# Nanobody mutations at a helical surface of sigma-70 region 2

The nanobody covered a helical surface of sigma-70 region 2 from *Sphingobacterium nematocida*, where aromatic and aliphatic side chains lay among charged and polar ones. All structures and binding effects described here were computed, and none was measured.

Target sequence: MIVKTNMPTTIDTYWDKFLNGDKFAFEQIYRSLVPQLYEYGMRHYKDETLVRDAIQDVFVKFWESRAKLKNITSPKHYLLVAMKKRP

Starting nanobody sequence: QVQLQESGGGLVQPGGSLRLSCAASGSISSLDSMGWYRQAPGKQREPVAISLLGRLTFYAEPVKGRFTISRDNAQNKVYLQMNSLKPEDTAVYYCWLRPFPTLAESWGQGTQVTVSS

A model of the two together, with the target as the first chain:
């Protein structure tokens, strides 16, 4: 049995606007995901300078590539995979 | 908590220019989110120009091409150059900062910009 929640996430609220180039929607999505990506990055890189660079890179590319993202199911997972693939 | 103080507002005729300055009490880094919001009488505060991720700059449509945000991280300052001012730009302008990676926000007390003949 699958239970559906009636509480939309920040990402659910702003996703369509973000895909359409809404800059405020992007900032809200960024804000909602930064703590989790920062925690992952500090565990993975163990160097805050590298974590800051990684987060900047993946989020800038996320914004720039937004037209190609309409079919992803988890923005968080997408960004974590992107951080993991960095050299 | 970073404190922000705006300056550079004033009365200017339509078509004129002003440069707003915002001094931060602590260090600002390239990844801090920062920018300018404004509030006209009887209206809600709205974004004007936002610097995000150290590389992305967003402008509200009514100011695009006329306003330019910039920053001087060495002096902990953020600027808004406002050109070709119009009466509808009349508002209190607020400096805004969200330090990376936190969710906390800081706001200045605002500086009045009045565009009138």
């Amino acid at each position: 049995m699958i239970v559906k929640t009636n509480m939309p996430t920040t990402i659910d609220t702003y996703w369509d606007k973000f895909l359409n180039g809404d800059k405020f929607a992007f900032e809200q999505i960024y804000r909602s995901l930064v703590p989790q990506l920062y925690e992952y990055g500090m565990r993975h890189y163990k160097d805050e300078t590298l974590v800051r660079d990684a987060i900047q890179d993946v989020f800038v590319k996320f914004w720039e590539s937004r037209a190609k993202l309409k079919n992803i199911t988890s923005p968080k997972h997408y960004l974590l995979v992107a951080m993991k693939k960095r050299p | 908590q970073v404190q922000l103080q705006e300056s550079g507002g004033g009365l200017v005729q339509p078509g004129g220019s002003l440069r707003l300055s915002c001094a931060a009490s602590g260090s600002i880094s390239s990844l801090d989110s920062m920018g300018w919001y404004r509030q006209a009488p009887g209206k809600q505060r709205e974004p004007v120009a936002i610097s995000l991720l150290g590389r992305l700059t967003f402008y509200a449509e009514p100011v695009k091409g006329r306003f330019t945000i910039s920053r001087d991280n060495a002096q902990n300052k953020v600027y808004l150059q406002m050109n070709s001012l119009k009466p509808e730009d009349t508002a209190v302008y607020y400096c805004w900062l969200r330090p990376f990676p936190t969710l906390a926000e800081s706001w200045g007390q605002g500086t009045q910009v009045t565009v009138s003949s």

Residues are numbered sequentially along each chain, without an antibody numbering scheme. Each variant was compared with the parent sequence, the best design at that point.

## 1. R55P

R55P in CDR2 was predicted to be very harmful and was discarded. Arg55 had rested against target Gln56 and Val60, but the proline variant could not be placed reliably on the target. Proline restricts the backbone and may have distorted the loop.

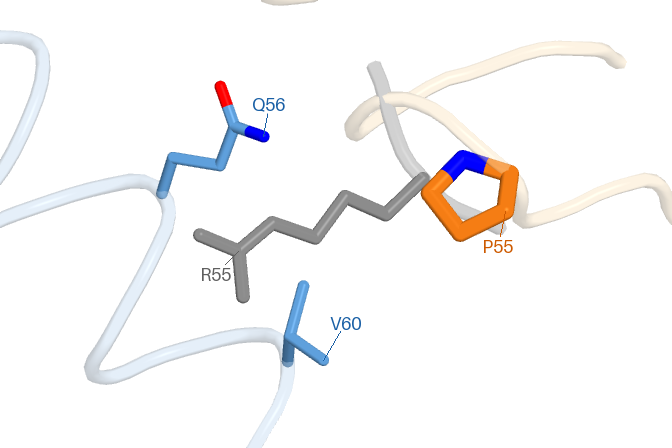
R55P beside target Gln56 and Val60, with the old side chain gray, the new one orange and target residues blue. These views use one predicted model apiece and draw its polar contacts as dashes; the text counts only contacts that most of the models share.

## 2. L52M

L52M was computed to be favorable and entered the parent sequence. Both side chains at this CDR2 position lay against target Phe26, Glu27 and Tyr30, and nearby binder residues actually lost some packing. The contacts did not explain the gain, although flexible methionine may have fitted the aromatic surface better.

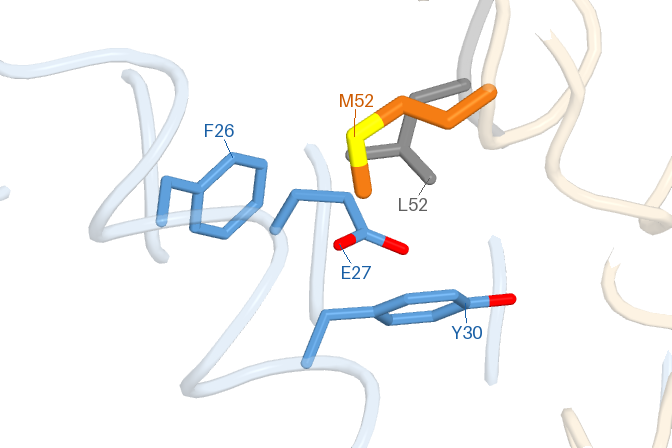
L52M with target Phe26, Glu27 and Tyr30.

## 3. R98S

The CDR3 mutation R98S was predicted to be helpful and was carried forward. Arg98 had formed a salt bridge with target Glu27 while pressing against the like-charged target Arg31. Serine only grazed Arg31, so relief from repulsion or crowding probably outweighed the lost bridge.

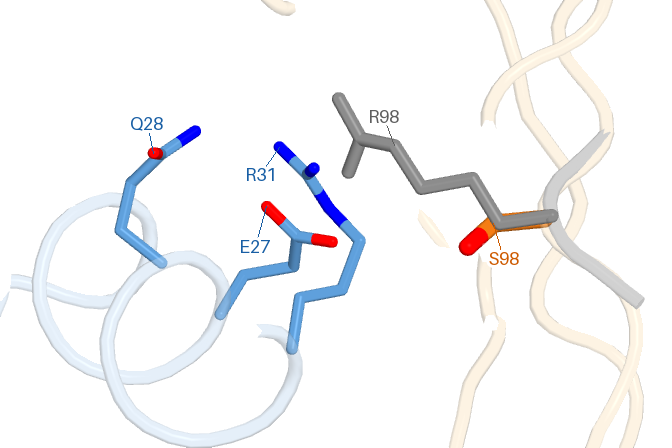
R98S with target Glu27, Gln28 and Arg31.

## 4. L53I/E105L

Together, L53I and E105L were computed to be unfavorable and were dropped. In CDR2, Ile53 kept leucine's contacts with target Phe26, Tyr30 and Phe59 and added packing against Gln56, but missed Val60. In CDR3, Leu105 could not replace glutamate's salt bridge to target Arg31. Either loss could have been responsible.

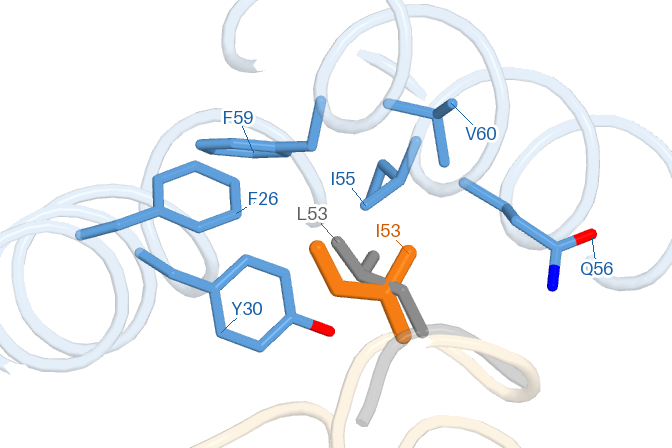
L53I with target Phe26, Tyr30, Ile55, Gln56, Phe59 and Val60.

## 5. W96R

W96R was predicted to be harmless but brought no gain, leaving the parent sequence unchanged. In CDR3, tryptophan's packing against target Glu27 gave way to a salt bridge, and binder Ser33 gained a hydrogen bond to the same glutamate. The new charge also lay near target Arg31, which may have offset these benefits.

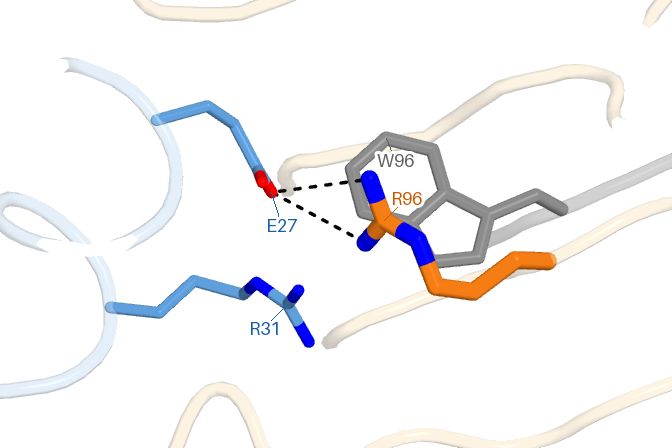
W96R with target Glu27 and Arg31.

## 6. F58M

An unfavorable effect was computed for F58M in CDR2, so phenylalanine stayed. Its ring had contacted target Lys23, Phe26 and Trp63, whereas methionine touched Lys23 and Phe24. A flat ring probably suited this aromatic patch better than a thin chain.

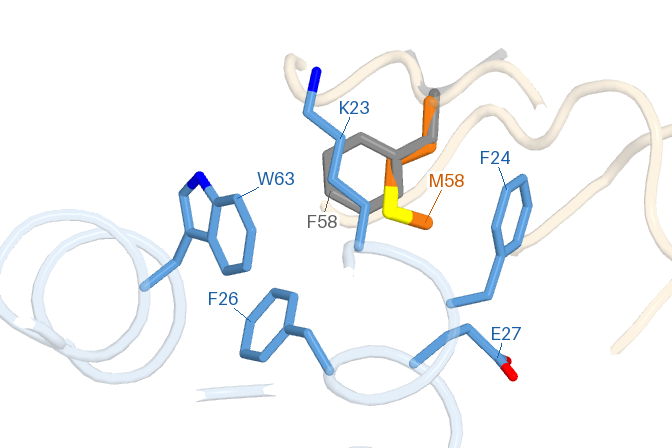
F58M with target Lys23, Phe24, Phe26, Glu27 and Trp63.

## 7. L31I

L31I in CDR1 was predicted to be severely harmful and was rejected. Leucine had nestled against target Arg52 and Gln56, but isoleucine made no lasting contact. Binder Ser29 and Leu53 lost hydrogen bonds, and Glu105 lost its salt bridge. Branching closer to the backbone may have disturbed how the loops sat.

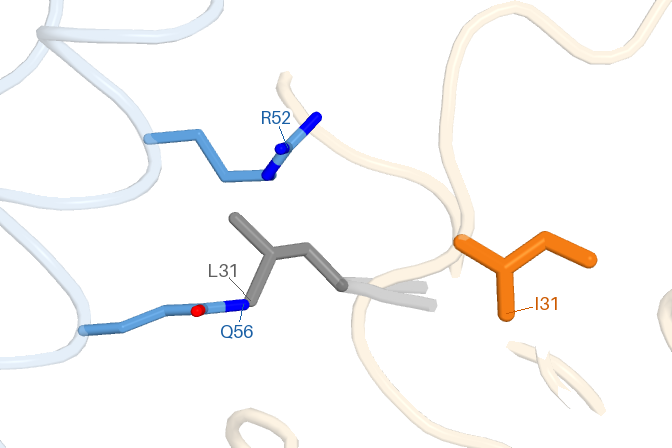
L31I with target Arg52 and Gln56.

## 8. L103M

L103M was computed to be neutral and was not adopted. Methionine kept this CDR3 position's contacts with target Tyr30, Arg31 and Val34 and also reached Pro35, but the wider coverage gave no clear advantage.

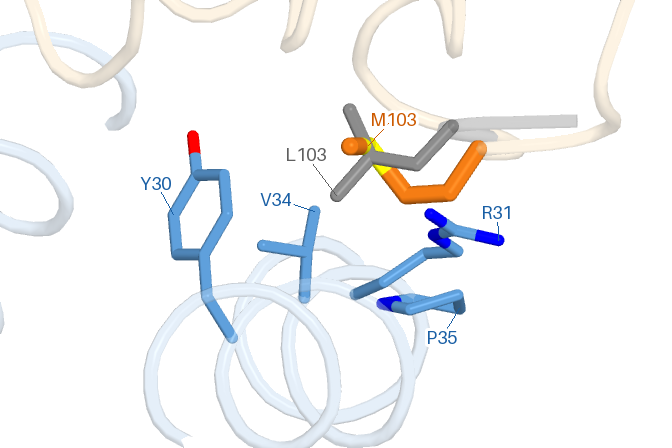
L103M with target Tyr30, Arg31, Val34 and Pro35.

## 9. M52L

The reversion M52L was predicted to be harmful, and methionine was retained. Leucine again touched target Phe26, Glu27 and Tyr30, while binder Leu103 lost contact with Tyr30. The preference for methionine thus held with Ser98 present, although the direct contacts did not distinguish the two side chains.

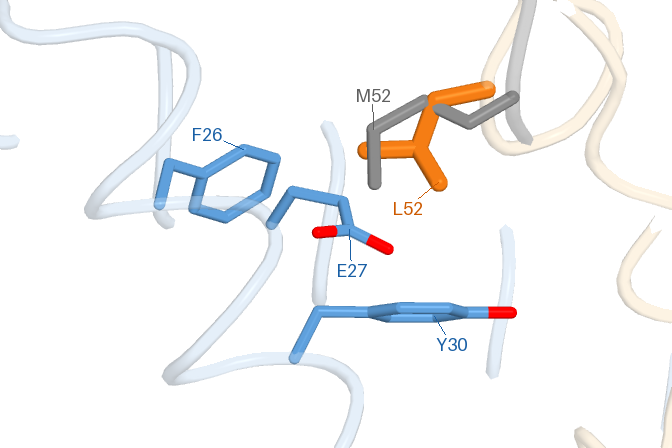
M52L with target Phe26, Glu27 and Tyr30.

## 10. T102I

For T102I in CDR3, the predicted effect was neutral, and the parent sequence stood. Both residues merely brushed target Pro35, which presumably left the added hydrophobic surface little to bury against.

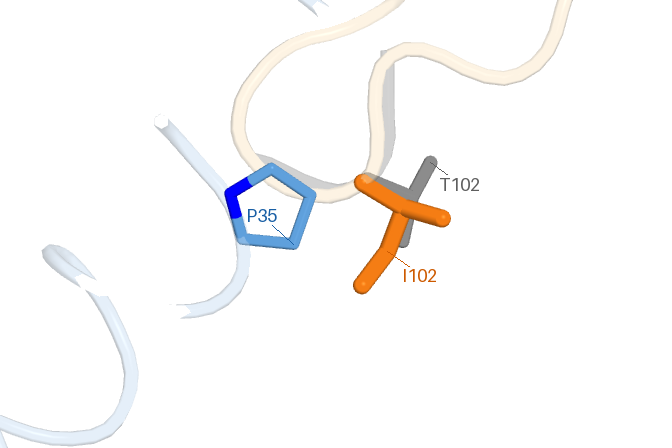
T102I with target Pro35.

## 11. L53M

L53M was computed to be unfavorable and was set aside. Methionine preserved the packing against target Phe26, Tyr30 and Phe59 and the backbone hydrogen bond to Gln56. Like isoleucine, however, it missed Val60, suggesting that leucine's shape filled this hydrophobic site more completely.

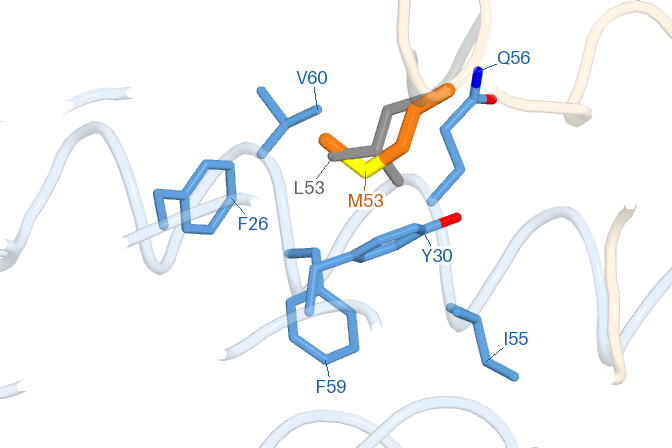
L53M with target Phe26, Tyr30, Ile55, Gln56, Phe59 and Val60.

## 12. F100N

A harmful effect was predicted for F100N, which was not kept. The CDR3 phenylalanine had spanned target Val34, Tyr38, Arg52 and Ile55, whereas asparagine reached only Val34, and binder Leu103 also lost packing. The small polar amide was probably a poor match for this largely nonpolar patch.

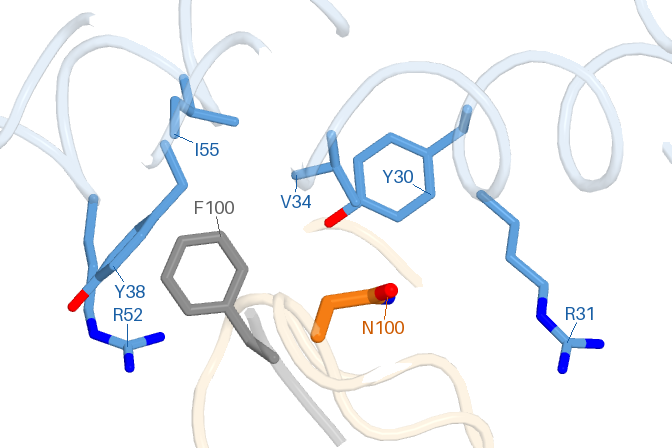
F100N with target Tyr30, Arg31, Val34, Tyr38, Arg52 and Ile55.

## 13. S29F/S98A

The pair S29F/S98A was computed to be unfavorable and was discarded. In CDR1, Phe29 gave up serine's hydrogen bond to target Arg52 and scarcely touched that residue. Ala98 lost serine's faint contact with target Arg31. Both mutations removed a hydroxyl near an arginine, but their effects could not be separated.

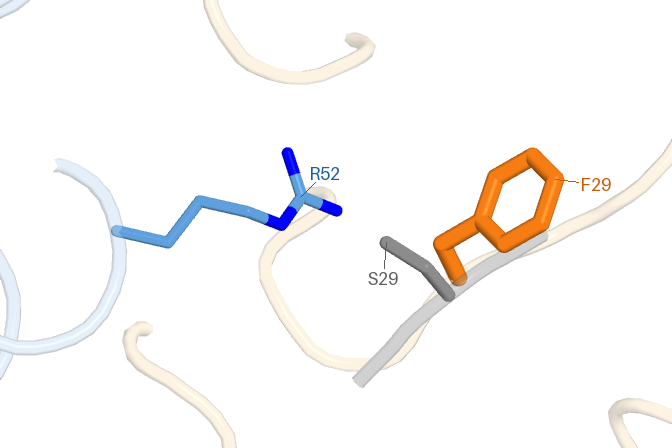
S29F with target Arg52.

## 14. L53P

L53P was predicted to be strongly harmful and was rejected. The nanobody shifted, and of leucine's target partners only Tyr30 remained. Binder Met52 also came away from target Phe26 and Tyr30. Proline's short ring and constrained backbone probably could not sustain the packing or the hydrogen bond to target Gln56.

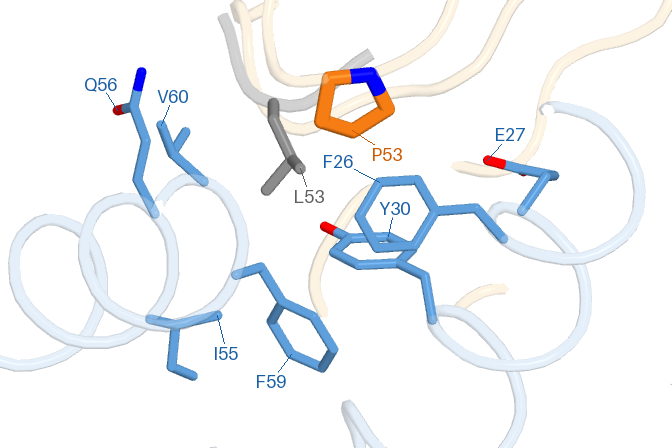
L53P with target Phe26, Glu27, Tyr30, Ile55, Gln56, Phe59 and Val60.

## 15. Y59W/E105M

Y59W/E105M was computed to be unfavorable, so the parent sequence remained. In CDR2, Tyr59 had made no stable contact, and tryptophan only skimmed target Phe24. Met105 still lay against target Arg31 but could not form the salt bridge. That loss was a plausible cause, although it was never tested alone.

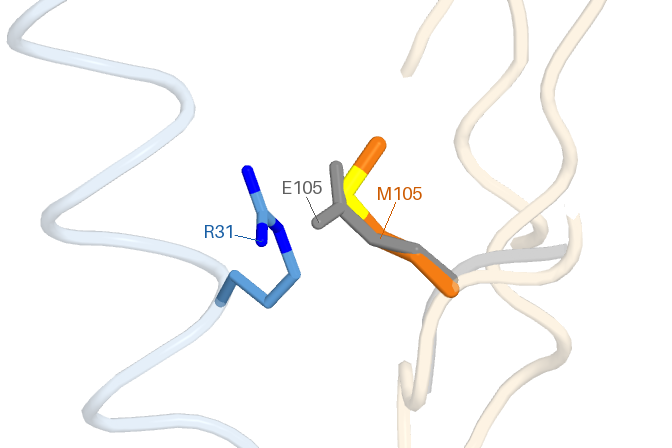
E105M with target Arg31.

## 16. W96R/L103M

In combination, W96R and L103M were predicted to be helpful and formed the new parent sequence. Arg96 made a salt bridge with target Glu27 and now also packed against Arg31, despite their like charges. Met103 extended to target Pro35. Binder Ser33 gained a hydrogen bond to Glu27, and the Leu31 backbone gained one to target Tyr30. Each mutation had been neutral alone, so the gain may have reflected small effects adding up.

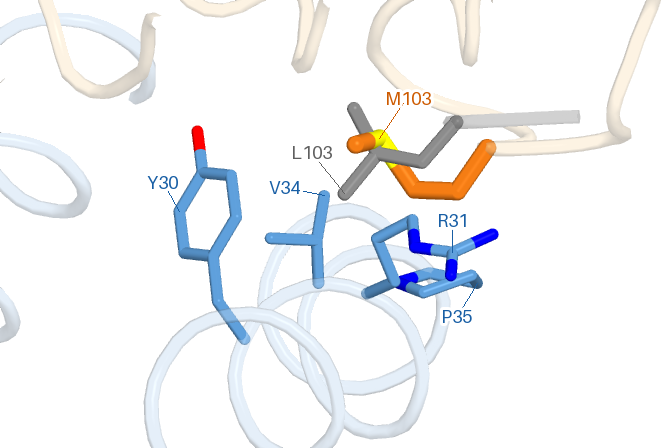
L103M in the double mutant, with target Tyr30, Arg31, Val34 and Pro35.

## 17. M103F

The computed effect of M103F was unfavorable, and methionine stayed. Phenylalanine still touched target Tyr30, Arg31 and Val34 and gained a backbone hydrogen bond to Arg31, but it missed Pro35. Binder Arg96 also lost its packing against Arg31. The rigid ring may have fitted poorly in the space around that arginine.

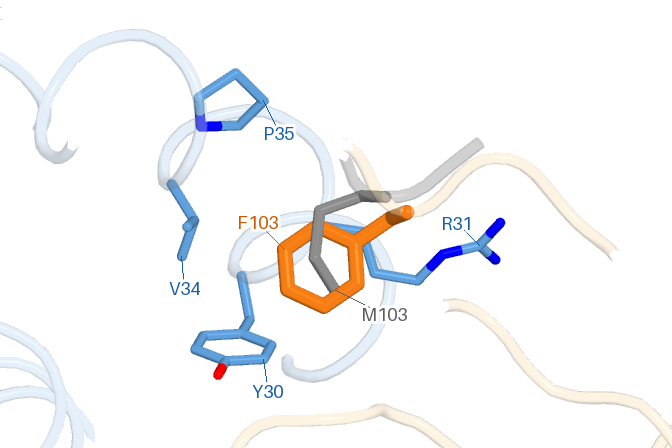
M103F with target Tyr30, Arg31, Val34 and Pro35.

## 18. S33H

S33H in CDR1 was predicted to be very harmful and was dropped. Histidine kept serine's hydrogen bond to target Glu27 but leaned on Tyr30 instead of Arg31. Binder Leu31 lost its backbone hydrogen bond to Tyr30, and Met103 lost contact with target Pro35. The ring was probably too bulky for this position.

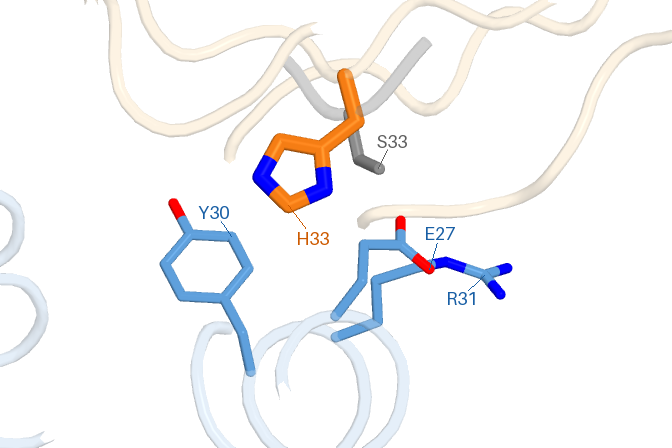
S33H with target Glu27, Tyr30 and Arg31.

## Final design and the preferences of the target

The best design was variant 16, carrying L52M/W96R/R98S/L103M. It was predicted to bind far better than the starting nanobody, with a confidently modelled interface.

Final nanobody sequence: QVQLQESGGGLVQPGGSLRLSCAASGSISSLDSMGWYRQAPGKQREPVAISMLGRLTFYAEPVKGRFTISRDNAQNKVYLQMNSLKPEDTAVYYCRLSPFPTMAESWGQGTQVTVSS

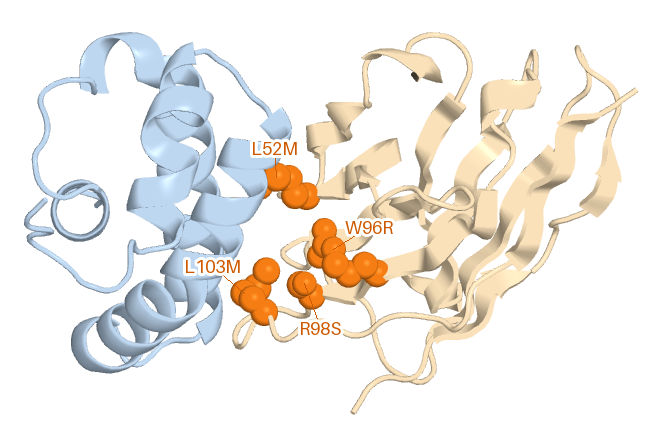
The final complex, with the target pale blue, the nanobody pale orange and side chains that differ from the start as orange spheres.

The predictions favored closely fitted hydrophobic side chains over the target's nonpolar patches. In CDR2, these were methionine at 52 against target Phe26 and Tyr30, leucine at 53 reaching Phe59 and Val60, and an aromatic ring at 58 beside Phe26. Binder Phe100 covered target Val34, Tyr38 and Ile55, and binder Leu31 lay against target Arg52 and Gln56.

Around target Glu27 and Arg31, the predictions favored small polar residues at binder positions 33 and 98, with Arg96 and Met103 introduced together. The salt bridge from binder Glu105 to Arg31 and the hydrogen bond from binder Ser29 to target Arg52 appeared worth keeping, though neither position was mutated alone. The predictions argued against arginine at 98, bulky rings at 33 or 103, a small polar residue at 100 and, most strongly alongside histidine at 33, isoleucine at 31 or proline at 53 or 55.